Client: A leucine stands out from a helix of my target, the bacterial protein rubrerythrin, and my two-helix minibinder lies across it.

The target sequence: MVQNDQTAQNLRSAFAGESMAYQRYIVWGEKAKEEGFENVALLFKAIANAEQVHAGNHFRAHANEEGGFLVAGGGEFGYSSTSENLVGAIAGEEGEIEQMYPAYSLVAKDQGESEAVRSFHYALEAEQIHAKLFRDAKEHVDQGQDIELEYVSICQVCGHTVVDDIPEKCPVCGEPSSEFRKFTKQIVSE

The starting binder: DDDEDDRELLREAERLLERTQRNLQEIRRAARDGGIDPDQLEVYIEQQENIIRQVQPVLRRRRRRR

Backbone model:
């Protein structure tokens, strides 16, 4: 039995939102590649993996009850130019930073749900980085330019996102560099 | 310090409630003044109202206990 129904519901909603963000970022990354923004495409692909990490953590933190749930999750829908898709990405990350995760974390702390608190904290820390990276990408794309990066690395424990580096130790969760997954551009054969 | 942690949680709840109420006011103003169909903003309004419903009980419990 879930000890605290509100935190269980919040874990399900966050799981749904992060799962949708994953799939949106995969699709938006493909669009960025079609438009010639290879590095923005890489950024979307890497951050999509970070959202998978967040969703997985929320799912495991959820109380283990068998059965189906009707779950309401929010997400920014839209499929257009990379510039417009980045508006949706930024809006989603900012909503998570300013509203959703602060609220879910507050309730989990009040209810003594330590595993949920950790799961929401890991996501919140990463989303601040994602919002900054997407804003920078949008500035470049709006000028017809790609961003500059060689690779992105994602901590598979917490979703911490790093450009052009693999830290010896994750600054958020403390796990070693071996927990980072590296994302590079796909070599396109002509 | 446990007392400082509780005070920080209360302040966090107060800041979040204030921010959320401002957001709700801004969304409702945009619906009235901006020519946006209020039904298109309904999900964003519900999101803010949901946050308020979750935060207010935390505030009430923390203020009454302390």
């Amino acid at each position: 039995m879930v000890q605290n129904d509100q935190t269980a519901q919040n874990l399900r909603s966050a799981f749904a939102g992060e799962s949708m963000a994953y799939q949106r970022y995969i699709v938006w990354g493909e669009k960025a590649k079609e438009e010639g923004f290879e590095n923005v495409a890489l950024l979307f692909k890497a951050i999509a993996n970070a959202e998978q990490v967040h969703a997985g953590n929320h799912f495991r933190a959820h109380a283990n009850e068998e059965g189906g749930f009707l779950v309401a999750g929010g997400g920014e829908f839209g499929y257009s130019s990379t510039s417009e898709n980045l508006v949706g990405a930024i809006a989603g990350e900012e909503g998570e930073i300013e509203q959703m995760y602060p609220a879910y974390s507050l309730v989990a702390k009040d209810q003594g749900e330590s595993e949920a608190v950790r799961s929401f904290h890991y996501a919140l820390e990463a989303e601040q980085i994602h919002a900054k990276l997407f804003r920078d990408a949008k500035e470049h794309v709006d000028q017809g330019q790609d961003i500059e990066l060689e690779y992105v690395s994602i901590c598979q424990v917490c979703g911490h996102t790093v450009v052009d580096d693999i830290p010896e130790k994750c600054p958020v969760c403390g796990e070693p560099s071996s927990e980072f997954r590296k994302f590079t551009k796909q070599i396109v054969s002509e | 310090d446990d007392d400082e942690d509780d005070r920080e949680l209360l302040r966090e709840a107060e800041r979040l409630l204030e921010r959320t109420q401002r957001n709700l006011q801004e969304i409702r103003r945009a619906a009235r003044d901006g020519g946006i169909d209020p039904d298109q903003l309904e999900v964003y309004i519900e999101q803010q109202e949901n946050i308020i419903r979750q935060v207010q009980p935390v505030l009430r419990r923390r203020r009454r206990r302390r």

Consultant: That is the target's Leu106. The structures and binding outcomes we discuss are all computed, not measured. Every replacement is in the binder, and the best design so far is the parent.

Client: Take glutamate in place of Leu16, which packs on the target's Pro102 and Ala103. Does the variant lose or gain affinity?

Consultant: It loses heavily in the prediction, with no dependable binding arrangement. Burying a charge against those nonpolar residues is probably too costly.

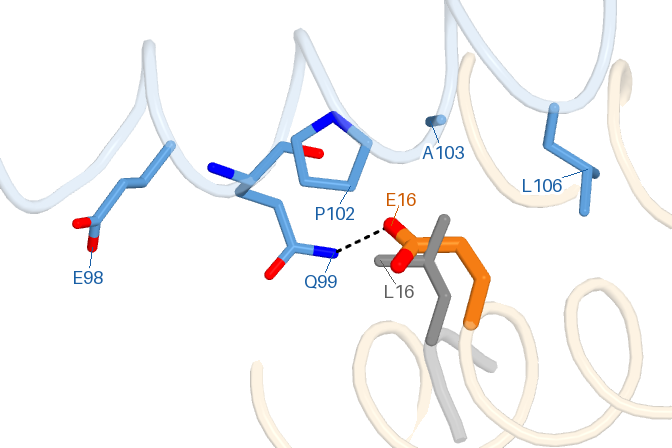
Glutamate in place of Leu16 near Pro102, Ala103 and Leu106, with the old side chain gray, the new orange and the target blue. In every panel, a dashed line is a polar contact in that particular model; some don't hold up in repeat predictions, and the text doesn't count them.

Client: Suppose glutamine replaces Leu9, lysine Ile51 and glycine Val58. Leu9 and Val58 touch the target's Leu106 and Asp110, Leu9 also Lys109, and Ile51 meets Gln99 and Ala103. Do we lose affinity?

Consultant: Yes, predicted affinity falls sharply, and the binder's placement becomes uncertain. Three nonpolar contacts go together, and glycine may also loosen the helix.

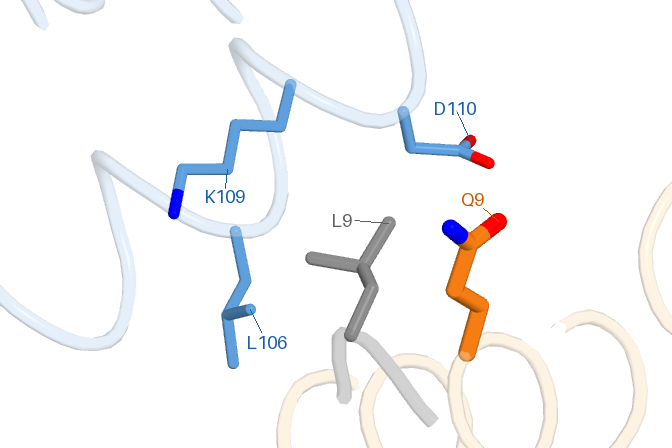
Glutamine in place of Leu9, beside target Leu106, Lys109 and Asp110.

Client: Categorise phenylalanine in place of both Ala13 and Leu16, isoleucine for Arg19 and aspartate for Asn23. Ala13 touches the target's Leu106, Arg19 hydrogen-bonds to Glu98's backbone, and Asn23 grazes Gln99.

Consultant: Strongly affinity-reducing, as modelled, with no reliable complex. The rings may crowd the interface, but no single replacement can be blamed.

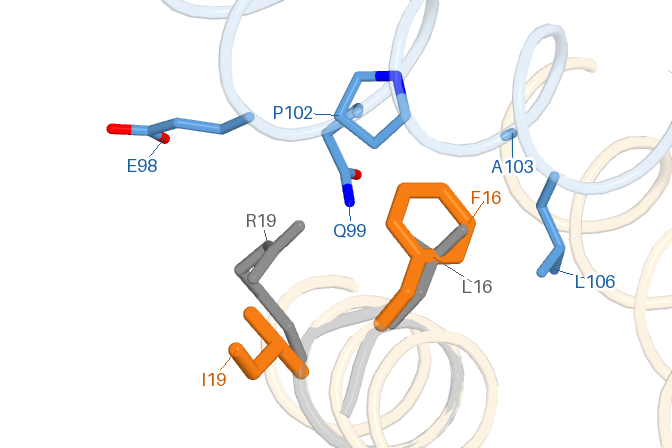
Phenylalanine for Leu16 and isoleucine for Arg19, overlaid on the parent's pose near target Glu98, Pro102 and Ala103.

Client: Tell me what lysine in place of Tyr44 does to affinity. That second-helix tyrosine hydrogen-bonds to the target's Glu76.

Consultant: It raises predicted affinity, so this becomes the parent. The lysine finds no lasting partner, so contacts don't explain the gain, though a positive charge may suit the acidic surroundings.

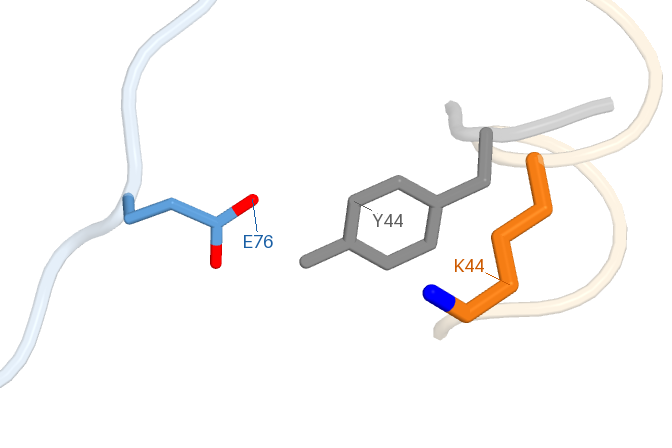
Lysine in place of Tyr44, with target Glu76.

Client: Now lysine replaces Glu12, glycine Asn23, glutamine Arg61 and tyrosine Arg62. Glu12 touches the target's Leu106 and pairs with Lys109; both arginines pair with Asp110. Loss or gain?

Consultant: A large predicted loss. Positions 12 and 23 make no stable contact, and 61 and 62 only brush Asp110. Losing these salt bridges together probably outweighs some new packing elsewhere.

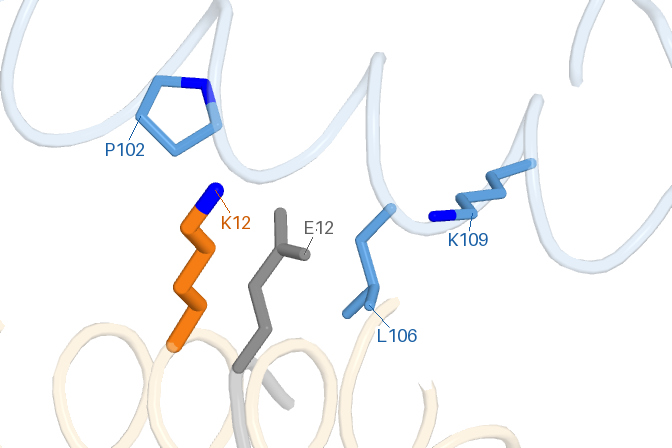
Lysine in place of Glu12, near target Leu106 and Lys109.

Client: With only asparagine in place of Ala13, against the target's Leu106, do we lose affinity?

Consultant: Yes, computed affinity drops steeply. Asparagine still touches Leu106, and binder Thr20 gains a hydrogen bond to Gln99, but Glu12 loses both partners and Leu9 leaves Asp110. A larger, polar group seems to unseat the first helix.

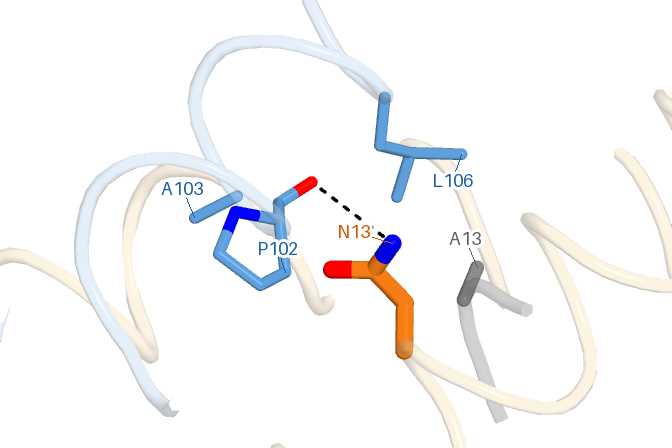
Asparagine in place of Ala13, facing target Ala103 and Leu106.

Client: Categorise arginine in place of Asp5, lysine for Arg19, alanine for Thr20 and histidine for Arg61. Asp5 has no partner; the others respectively meet the target's Glu98 backbone, graze Gln99 and pair with Asp110.

Consultant: Affinity-enhancing in the prediction, and all four carry forward. Lys19 packs on Gln99, and His61 packs on and hydrogen-bonds to Asp110. Binder Leu16 reaches Leu106 and Val58 reaches Val107, although some contacts lapse, including Glu12's salt bridge. Better nonpolar packing may be responsible, but the credit is shared.

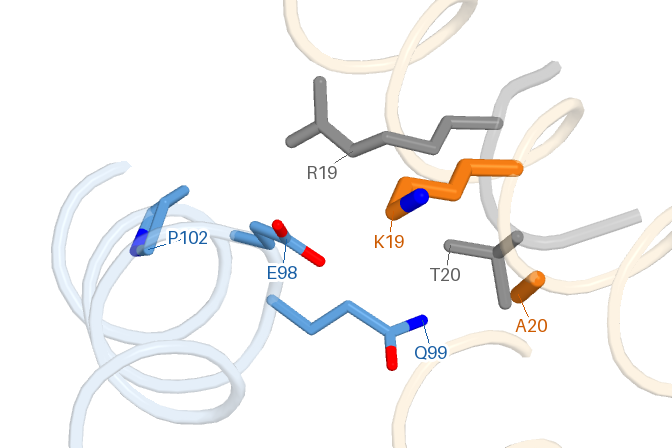
Lysine for Arg19 and alanine for Thr20, near target Glu98 and Gln99.

Client: What do glycine in place of Leu9, aspartate for Leu16 and phenylalanine for Lys19 do? The leucines flank the target's Leu106, and the lysine rests on Gln99.

Consultant: They lower expected affinity greatly, leaving no trustworthy pose. Aspartate plausibly repeats the buried-charge problem at 16, though it isn't isolated.

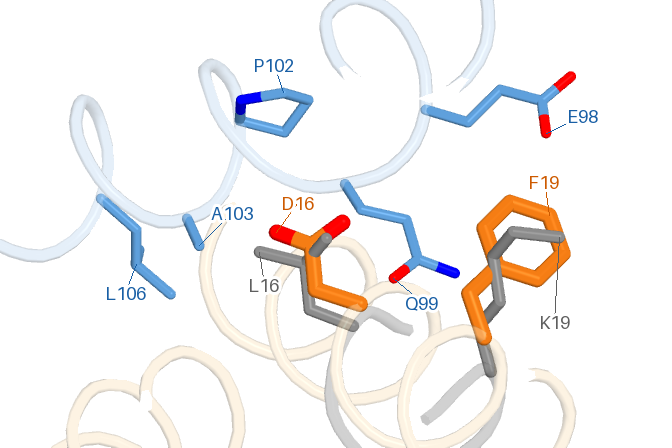
Aspartate for Leu16 and phenylalanine for Lys19, near target Gln99, Pro102 and Leu106.

Client: Take leucine in place of Glu8, arginine for Lys19, and alanine for both Glu46 and Gln48. The glutamates lack partners; Lys19 touches the target's Gln99, and Gln48 hydrogen-bonds to it. Gain or loss?

Consultant: A predicted loss. Arg19 bonds to Glu98's backbone and side chain, and Glu12 regains its salt bridge. But Ala48 cannot hold Gln99, Leu9 leaves Leu106, and Leu16 leaves Ala103. The added salt bridges apparently don't compensate.

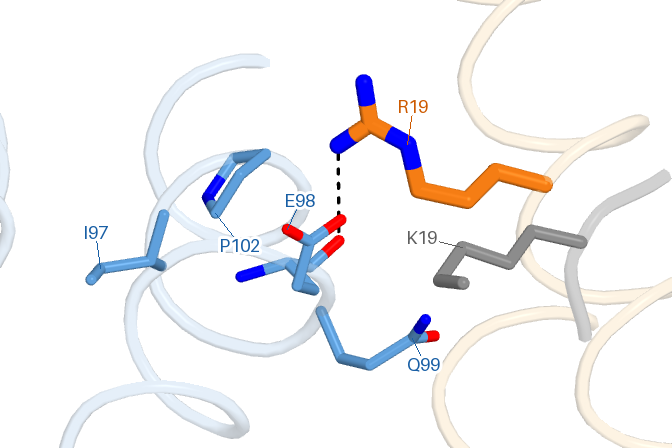
Arginine in place of Lys19, beside target Glu98 and Gln99.

Client: If phenylalanine replaces Gln47, alanine Arg60 and leucine Arg65, none of which holds the target, do we lose affinity?

Consultant: No, the model has us gaining it, and this is the new parent. Phe47 packs on the target's Gln99 and Met100, and binder Ile51 regains Ala103. A ring against methionine is the likeliest cause, since the other two remain unengaged, but it isn't tested alone.

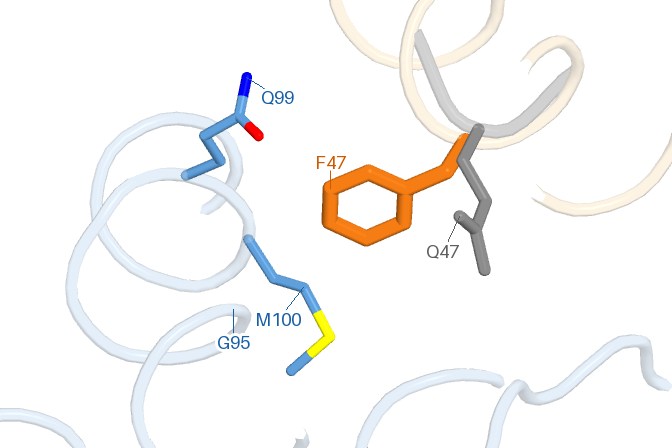
Phenylalanine in place of Gln47, with target Gly95, Gln99 and Met100.

Client: Categorise isoleucine in place of Glu12, alanine for Arg22 and leucine for Val55. Glu12 and Val55 touch the target's Leu106; Arg22 has no partner.

Consultant: Affinity-reducing, by prediction. Ile12 loses contact and Leu55 hardly reaches Leu106, suggesting that shape matters there beyond hydrophobicity.

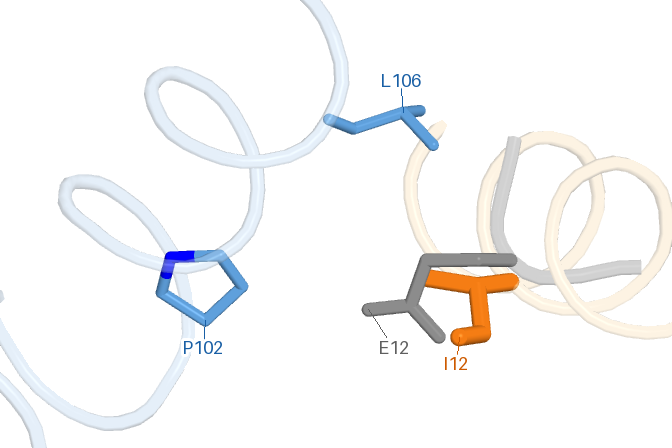
Isoleucine in place of Glu12, near target Pro102 and Leu106.

Client: What about methionine in place of Leu9, tryptophan for Ala13, tyrosine for Lys19 and histidine for Gln54? The first three touch the target's Lys109, Leu106 and Gln99 respectively; Gln54 hydrogen-bonds to its Gln6 and Asn10.

Consultant: They lower modelled affinity drastically, and no convincing complex forms. Tryptophan in alanine's small space is my main suspect, consistent with the other enlargements at 13.

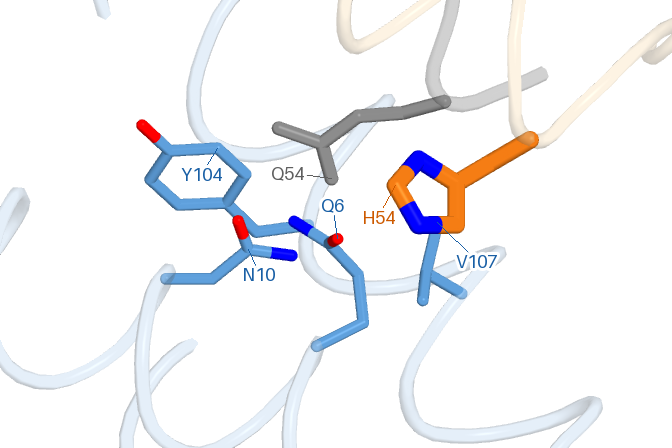
Histidine in place of Gln54, near target Gln6, Asn10 and Tyr104.

Client: Arginine replaces Leu9, valine Leu16 and serine Asn23. Here Leu9 touches the target's Lys109, Leu16 its Pro102 and Leu106, and Asn23 hydrogen-bonds to Gln99. Loss or gain?

Consultant: A computed loss. Val16 keeps both contacts and adds Ala103, but Ser23 only skims Gln99, and Arg9 lies against the like-charged Lys109. The lost bond, repulsion or valine's poorer helix propensity could each contribute.

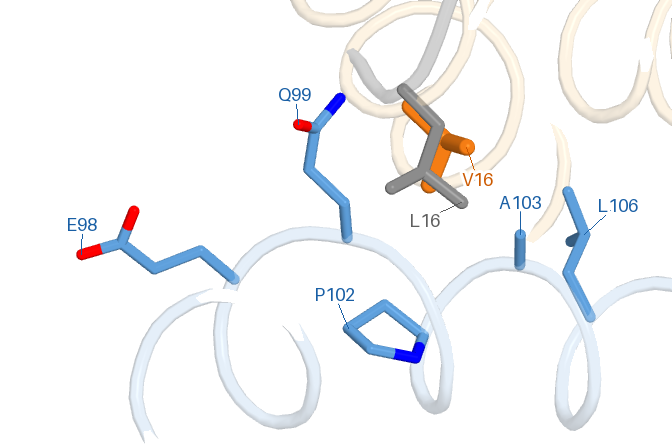
Valine in place of Leu16, facing target Pro102, Ala103 and Leu106.

Client: With asparagine in place of Asp33, which has no target partner, do we lose affinity?

Consultant: No, predicted affinity is about the same, and the parent stays. Asparagine is also clear of the target, so that charge probably matters little.

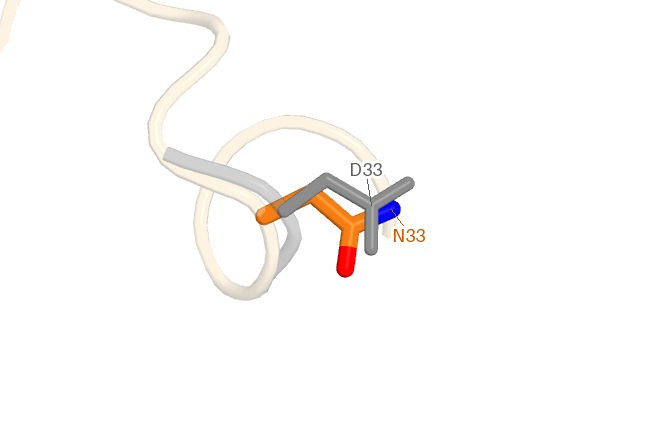
Asparagine in place of Asp33, with no target residue close enough to draw.

Client: Categorise phenylalanine in place of Gln54, the hydrogen-bonding partner of the target's Gln6 and Asn10.

Consultant: Affinity-reducing, as computed. The ring packs on Gln6 and Tyr104 but gives up both hydrogen bonds, which seem worth more.

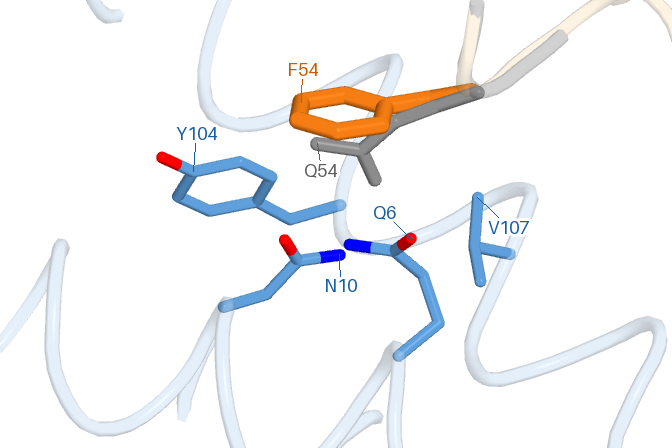
Phenylalanine in place of Gln54, among target Gln6, Asn10 and Tyr104.

Client: Which design comes out best?

Consultant: The one with Arg5, Lys19, Ala20, Lys44, Phe47, Ala60, His61 and Leu65. Its interface is confidently modelled, and its predicted binding far exceeds the starting design's.

Its sequence: DDDERDRELLREAERLLEKAQRNLQEIRRAARDGGIDPDQLEVKIEFQENIIRQVQPVLAHRRRLR

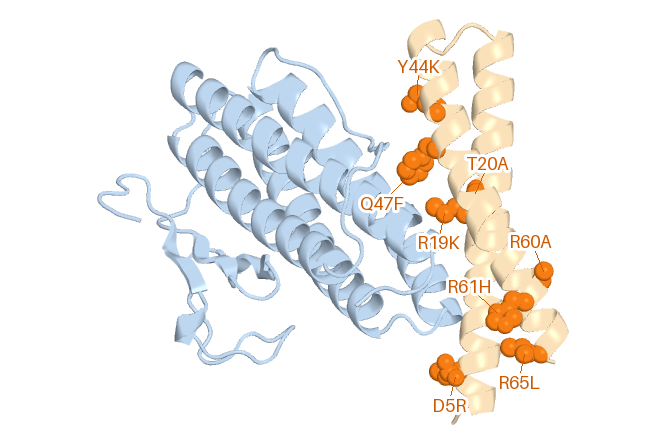
The final complex, with the target pale blue, the binder pale orange and side chains that differ from the start as orange spheres.

Client: So what does this target want from a binder?

Consultant: The predictions favor a close-fitting nonpolar center over the target's Pro102, Ala103 and Leu106: a small alanine at binder position 13, leucine at 16, and Ile51, Val55 and Val58 alongside. They favor polar partners around it: Gln54 for the target's Gln6 and Asn10, Asn23 and Gln48 for Gln99, and His61 and Arg62 for Asp110. Lysine is preferred to tyrosine at 44, and an aromatic at 47 appears to suit Met100.

The clearest things to avoid are a negative charge at 16, a larger or polar side chain at 13, and trading Gln54's hydrogen bonds for a ring. Most other preferences rest on combined replacements and are less certain.